# Nanobody replacements at the interface with the head-to-tail stopper

Target, the head-to-tail stopper: MERIDEDTVTFVKIGKGGRSDRGIPQAVEESSEDVEWCSFQPLGVHYHVTDVSLPDATDRCLAPPVPAAIECKAGDKLTFHGVSHLVLGVRDHWDKGKLQHLTVITKRWEQ

Starting nanobody, numbered sequentially along the chain: EVQLVESGGGLVQAGGSLRLSCVASGITLGDGYMAWYRQPPGNERDWVATIYGDRAKYADSVKGRFTVSRDNAKNTLYLQMNSLEPEDTATYYCWDADDLIWGQGTLVTVSS

Modelled complex:
Amino acid sequence: MERIDEDTVTFVKIGKGGRSDRGIPQAVEESSEDVEWCSFQPLGVHYHVTDVSLPDATDRCLAPPVPAAIECKAGDKLTFHGVSHLVLGVRDHWDKGKLQHLTVITKRWEQ
Amino acid sequence: EVQLVESGGGLVQAGGSLRLSCVASGITLGDGYMAWYRQPPGNERDWVATIYGDRAKYADSVKGRFTVSRDNAKNTLYLQMNSLEPEDTATYYCWDADDLIWGQGTLVTVSS
């Protein structure tokens, strides 16, 4: 398996176990892990045309097939260079019967 | 059958050292992505170290104390743990990304 790049990206699992003072369900950070050798890239203008299901997407993260990336799902958070990103979706890439990497599609975490 | 088996855990006093081994059977380890994780009692599994080809990266909590290495002739991944602290107490697992498998774990207990 080839190394993707030199970015360190924090993968944060988000659960719904928290409650506000009014009892409304709230996102809760359950765990996090720094994943080495990622490539965190802005999506180019040409890319957004072909991904109509994710119109708000701004970035993608190519990650090695480590447990944190394999378990990553929509609603989780990535943190890179102090900036939070909402995970919109995850796609796996297989070549020659082996999982080569995961592509995590994100947008800036709105706050 | 394909499996990873960790060994080398045990009880050690703070400041001591251990070397963990992760031996593969049913597969041949290559230069792919392999990692060590640990699960402290009652807590989630934490990343410890990753090796990828001949390069390694480490969690901040173990940098300078732990060294991951690989010996493909022995089909084995190693974790050399020096200057152990009670906070290093955990079950240690190896992960092989090429085959998407975990080992069964080896317990390390560090006493003060």

All structures and binding outcomes described here were computed by a prediction model rather than measured.

## Trial 1: Y33H/Y52F

Y33H/Y52F reduced predicted binding relative to the starting design, which served as the reference. The binder's Tyr33, in CDR1, had rested against target Met1, Trp37, Pro64 and Val66. Its Tyr52, in CDR2, had hydrogen-bonded to the backbone of target Met1, Glu2 and Arg3 and also lain against Trp37. The variant could not be placed reliably, and either the smaller ring at 33 or the missing hydroxyl at 52 may have been responsible.

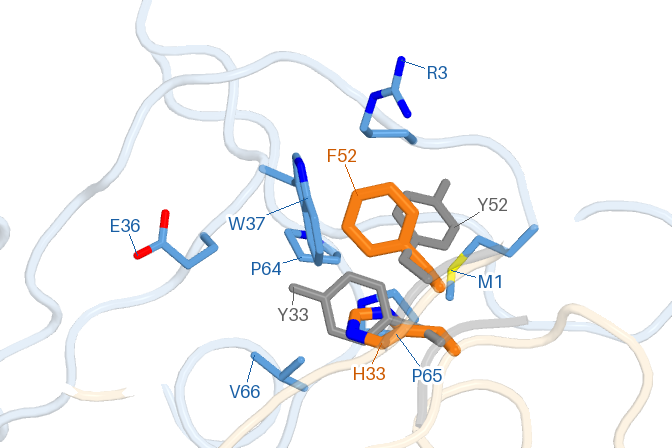
Y33H/Y52F laid onto the earlier pose near target Met1, Trp37 and Pro64, with old side chains gray, new ones orange and target residues blue. The close-ups each come from a single predicted structure, whose polar contacts are dashed; the description keeps to bonds found in a majority of the models.

## Trial 2: Y52D

On its own, Y52D had a negative predicted effect. The tyrosine's contacts with the target's N-terminus and Trp37 gave way to an uncertain pose. Aspartate offers little nonpolar surface, and its charge may have been unwelcome near target Glu2, Asp5 and Glu6.

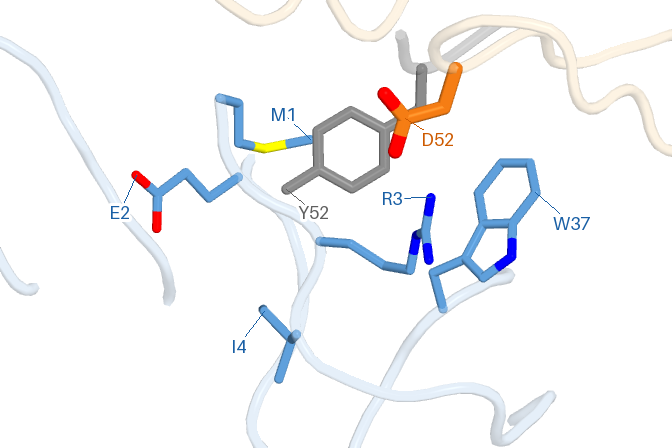
Y52D with target Met1 to Ile4 and Trp37.

## Trial 3: M34S/Y52G

With M34S/Y52G, predicted binding was reduced, and no dependable complex emerged. Glycine removed the binder's side chain at 52 altogether. Its Met34, in CDR1, had made no consistent target contact, but this position usually points into the nanobody core, so serine could also have unsettled the fold.

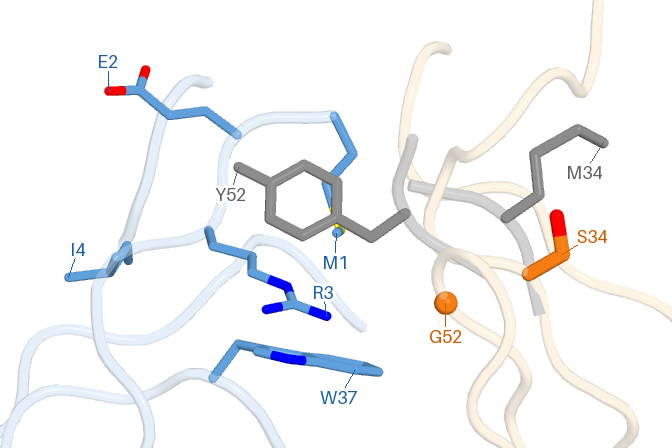
M34S/Y52G with target Met1 to Ile4 and Trp37.

## Trial 4: Y52W/K57N

The predicted effect of Y52W/K57N was negative. The binder's Lys57, in CDR2, had lain along target Glu36 and Trp37. The variant had no well-defined pose, leaving open whether the bulkier ring at 52 or the shorter, neutral side chain at 57 mattered more.

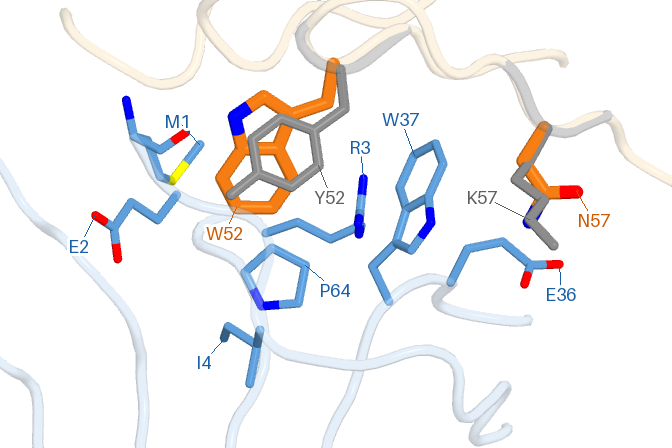
Y52W/K57N laid onto the earlier pose near target Arg3, Glu36 and Trp37.

## Trial 5: Y52R

Y52R left predicted binding essentially unchanged, and the reference was kept. The binder's Arg52 gave up the tyrosine's backbone hydrogen bonds but stayed against target Trp37 and formed a salt bridge with Asp5. Those hydrogen bonds were apparently replaceable, and the contrast with aspartate suggested that this site preferred positive charge to negative.

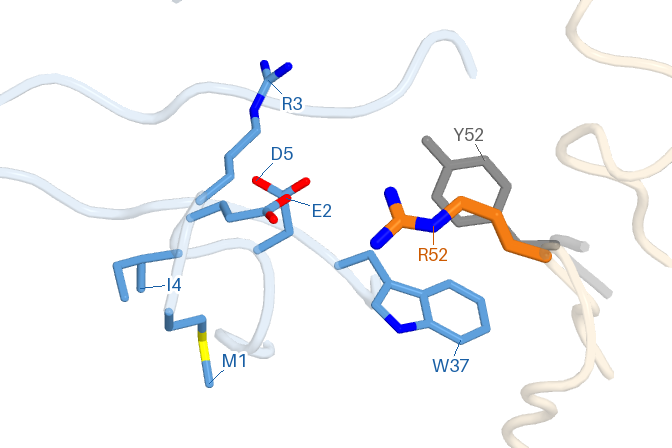
Y52R with target Met1 to Asp5 and Trp37.

## Trial 6: Y33W

Y33W greatly improved predicted binding and became the reference. The binder's Trp33 kept target Trp37 and Pro64, while exchanging Met1 and Val66 for Ile4 and Pro65. Aromatic faces sit well against proline and tryptophan rings, so a better fit on this patch was a plausible cause.

Elsewhere, binder Lys57 gained a salt bridge with target Glu6, and binder Asp98, in CDR3, reached target Lys98. The binder's Tyr52 lost its hydrogen bonds to target Met1 and Glu2, another sign that these were dispensable.

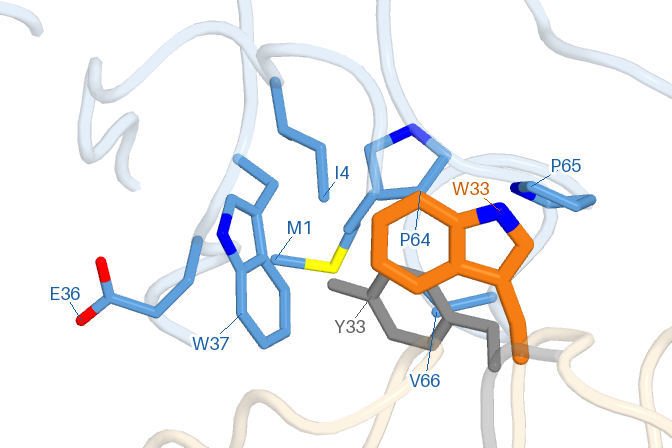
Y33W with target Ile4, Trp37, Pro64 and Pro65.

## Trial 7: D54Y/A56M

Predicted binding was sharply reduced by D54Y/A56M, which could not be docked with confidence. In the binder's CDR2, Asp54 had made no lasting target contact, and Ala56 had only grazed target Trp37. These contacts did not explain the loss, although larger side chains might have distorted the loop.

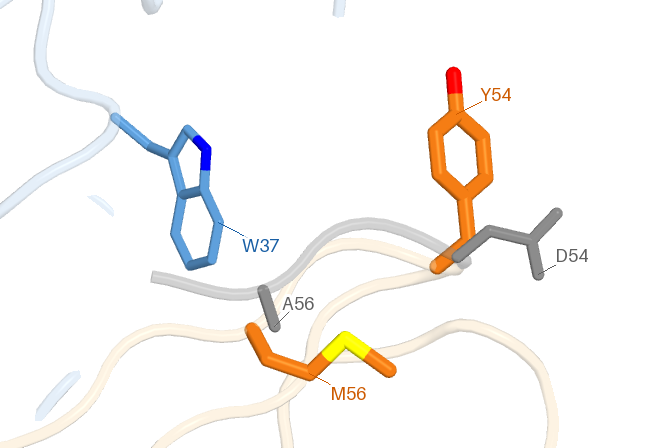
D54Y/A56M beside target Trp37.

## Trial 8: G53S/K57G

G53S/K57G had a strongly negative predicted effect, leaving the pose uncertain. Glycine at binder position 57 removed salt bridges with target Glu6 and Glu36, along with the contact to Trp37. The binder's Gly53 had no regular target partner, but serine could have constrained the CDR2 turn.

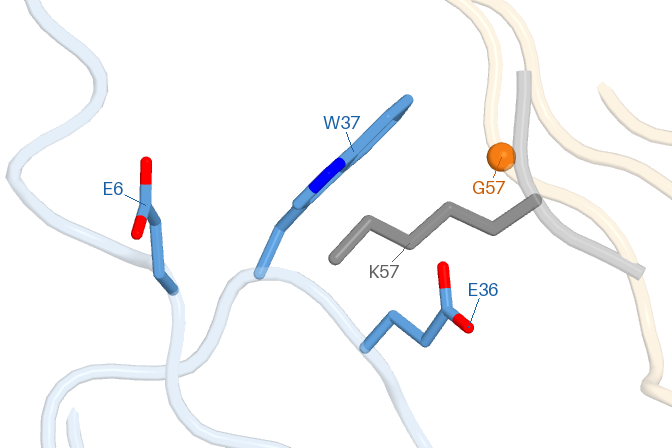
K57G with target Glu6, Glu36 and Trp37.

## Trial 9: Y52H/A97S

Y52H/A97S improved predicted binding, and both replacements were carried into the new reference. The binder's Tyr52 had contacted target Ile4 and Trp37, whereas histidine only brushed Trp37. In CDR3, binder Ser97 kept alanine's contact with target Pro65 and added a hydrogen bond to its backbone, while binder Trp95 lost its own bond there. A small hydroxyl suits an exposed proline carbonyl, but the gain could not be assigned to either replacement alone.

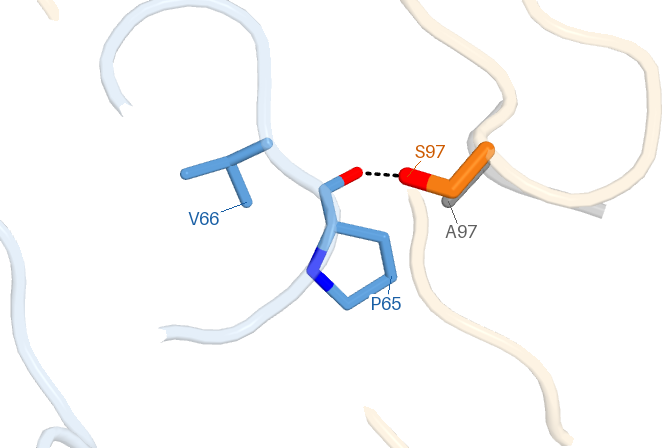
A97S with target Pro65 and Val66.

## Trial 10: T50I/K57I

For T50I/K57I, predicted binding was greatly reduced, with no reliable placement. Both binder residues, in CDR2, had leaned on target Trp37, and Lys57 had also paired with Glu6 and Glu36. Isoleucine cannot make those salt bridges, and the added bulk at 50 may have crowded the target's ring.

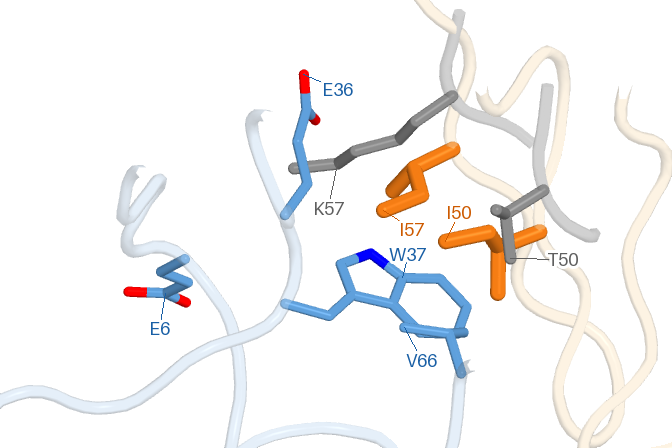
T50I/K57I with target Glu6, Glu36, Trp37 and Val66.

## Trial 11: W33Y/S97A

W33Y/S97A, which restored two starting residues, had a large negative predicted effect. The binder's Tyr33 returned to target Met1 and Val66 and let go of Pro65, while its Ala97 could not hydrogen-bond to Pro65. Salt bridges from binder Lys57 to target Glu6, and from framework Arg45 to target Glu33, also disappeared. Fresh contacts between binder His52 and the target's N-terminus did not compensate. Together with trial 6, this suggested that tyrosine at 33 supported a less favorable arrangement.

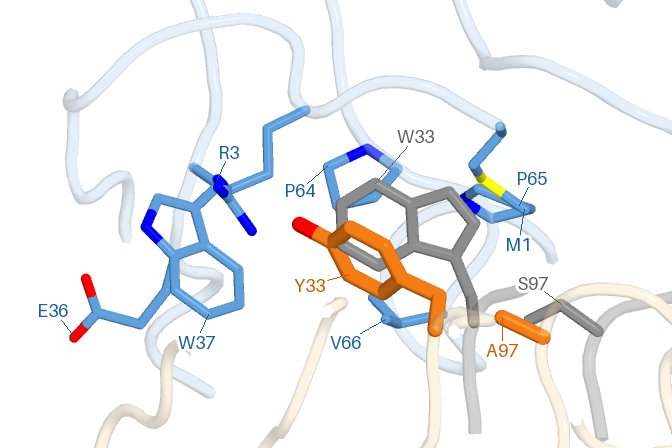
W33Y/S97A with target Met1, Trp37 and Pro64 to Val66.

## Trial 12: R55L/D98L

R55L/D98L reduced predicted binding. The binder's Arg55, in CDR2, had paired with target Glu6 and lain against Trp37, despite the like charge of target Arg3 nearby. Leucine made only glancing contact with Arg3 and Trp37. At binder position 98, the salt bridge with target Lys98 gave way to a backbone hydrogen bond, although binder Asp99 took over the pairing. The binder's Arg45 salt bridge to target Glu33 and its Ser97 hydrogen bond were also lost. Leucines probably suited these charged surroundings poorly.

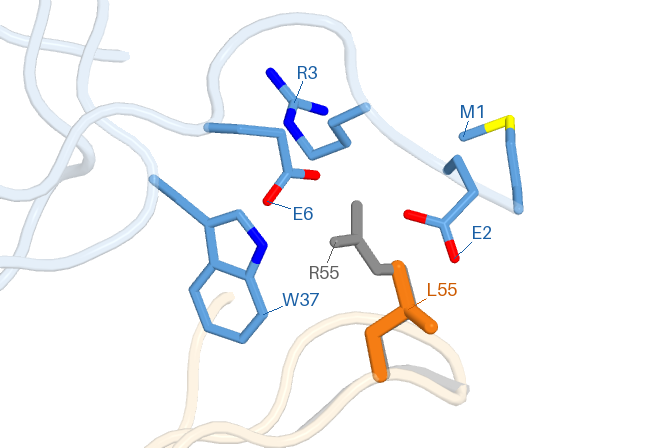
R55L with target Arg3, Glu6 and Trp37.

## Trial 13: W33F/D99N

Predicted binding was improved by W33F/D99N, and the pair became the reference. The binder's Phe33 met the same target residues as tryptophan: Trp37, Pro64 and Pro65. Neither aspartate nor asparagine at binder position 99, in CDR3, touched the target consistently, and binder Lys57 lost its salt bridge with target Glu36. The contacts did not account for the gain, though they showed that a single ring could cover the patch.

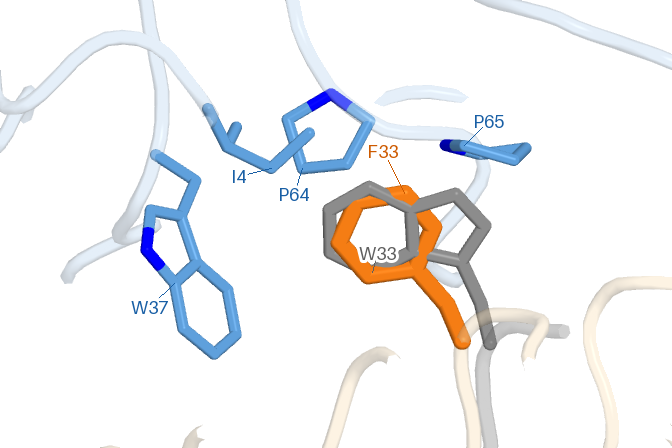
W33F with target Ile4, Trp37, Pro64 and Pro65.

## Trial 14: I51V/R55S

With I51V/R55S, predicted binding was about unchanged, so neither replacement was kept. Binder position 51, in CDR2, only skimmed target Trp37 before and after. The binder's Ser55 gave up the salt bridge with target Glu6 but stayed against Trp37 and hydrogen-bonded to Arg3, while binder Phe33 and His52 gained N-terminal contacts. Removing the repulsion from target Arg3 and adding a polar bond may have offset the lost charge pair.

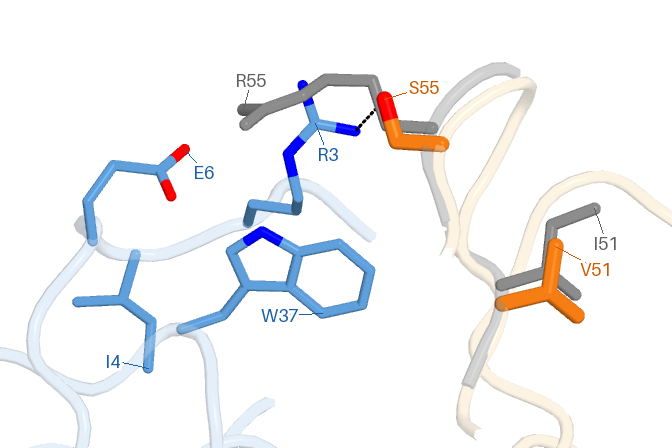
I51V/R55S with target Arg3, Ile4, Glu6 and Trp37.

## Trial 15: K57R/S97D

The predicted effect of K57R/S97D was strongly negative, and the complex was poorly defined. Aspartate at binder position 97 would normally be unable to donate serine's hydrogen bond to target Pro65, and would put a negative charge beside that carbonyl. Arginine preserved the charge at 57 but might have fitted poorly among target Glu6, Glu36 and Trp37. The two effects could not be separated.

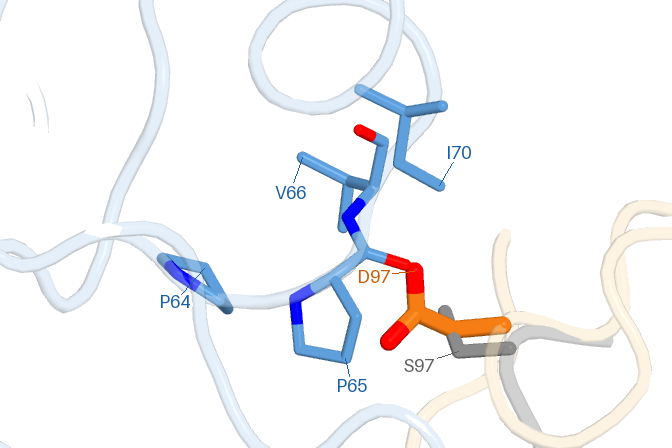
S97D laid onto the earlier pose near target Pro64 to Val66 and Ile70.

## Trial 16: H52Q

H52Q left predicted binding effectively unchanged and was not carried forward. Where histidine had contacted only target Trp37, the binder's Gln52 also reached Glu2 and hydrogen-bonded to Arg3 and the Met1 backbone. The extra bonds brought no evident benefit, perhaps because a chain end is flexible and already well solvated.

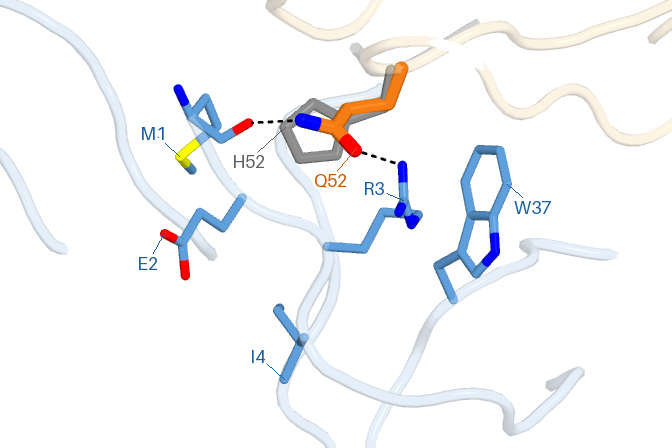
H52Q with target Met1 to Ile4 and Trp37.

## Trial 17: H52V

H52V had a roughly neutral predicted effect, and the reference stood. Like histidine, the binder's Val52 rested on target Trp37, and binder Lys57 regained its salt bridge with target Glu36. In this background, position 52 seemed to need neither a ring nor a polar group.

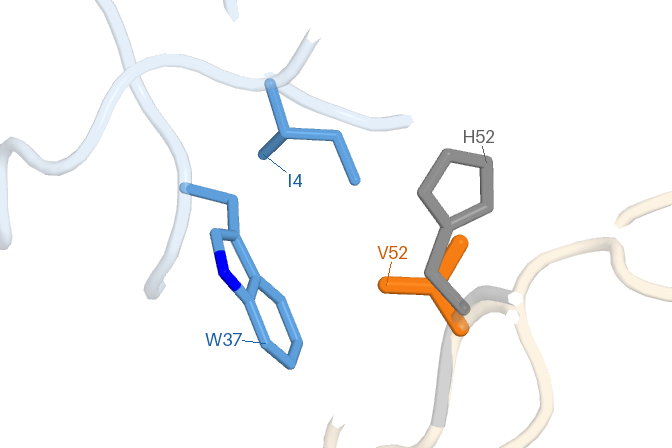
H52V with target Ile4 and Trp37.

## Trial 18: L100W

L100W markedly reduced predicted binding. The binder's Leu100, in CDR3, had lightly touched target Ile70, Trp94 and Leu99. Tryptophan pressed more fully against Ile70 and Leu99, but binder Arg45 lost its salt bridge with target Glu33. The large ring may have shifted the nanobody enough to disturb its framework contacts.

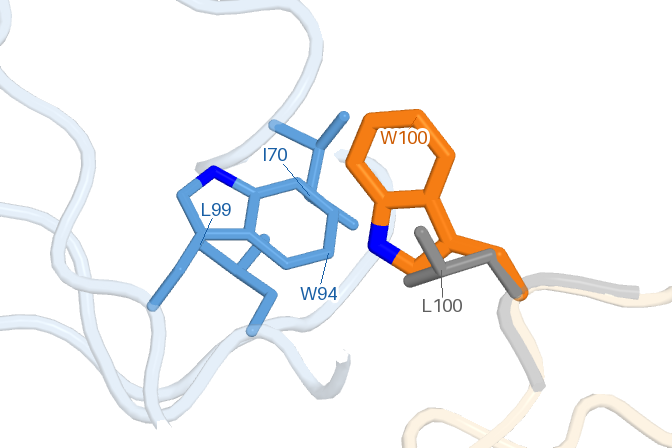
L100W with target Ile70, Trp94 and Leu99.

## What the predictions favor

The best design was the reference from trial 13, carrying Y33F/Y52H/A97S/D99N. Its predicted binding was greatly improved over the start, with a confidently modelled interface.

Its sequence: EVQLVESGGGLVQAGGSLRLSCVASGITLGDGFMAWYRQPPGNERDWVATIHGDRAKYADSVKGRFTVSRDNAKNTLYLQMNSLEPEDTATYYCWDSDNLIWGQGTLVTVSS

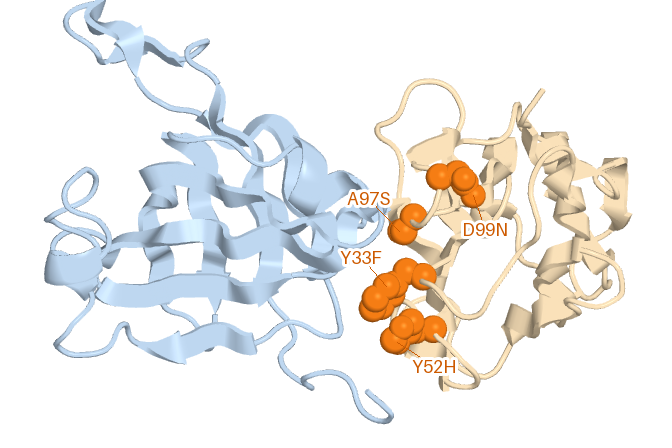
The whole final complex, with the target pale blue, the binder pale orange and side chains that differ from the start as orange spheres.

The predictions favored a binder that surrounds target Trp37, here with Phe33, Thr50, His52, Arg55 and Lys57. Binder position 33 did best with phenylalanine or tryptophan, which also covered target Pro64 and Pro65. A small hydrogen-bond donor at 97 suited the Pro65 backbone, although serine was never tested alone. Binder position 52 accepted histidine, glutamine or valine, and extra bonds to the target's N-terminus earned little.

Charge pairs accompanied this core. Binder Lys57 and Arg55 met target Glu6, binder Arg45 met target Glu33 and Glu71, and binder Asp98 met target Lys98. Every variant lacking Lys57 had reduced predicted binding, though each carried a second replacement, whereas serine was tolerated at 55 alongside I51V. The binder's Tyr37, Trp47, Trp95 and Trp102, never varied, supplied aromatic surface against target Glu33, Glu36, Pro67 and Ile70.

The clearest things to avoid were tyrosine at binder position 33, aspartate at 52 and tryptophan at 100. Paired replacements also argued, less directly, against aspartate at 97, leucines at 55 and 98, and added bulk at 50, 54 and 56.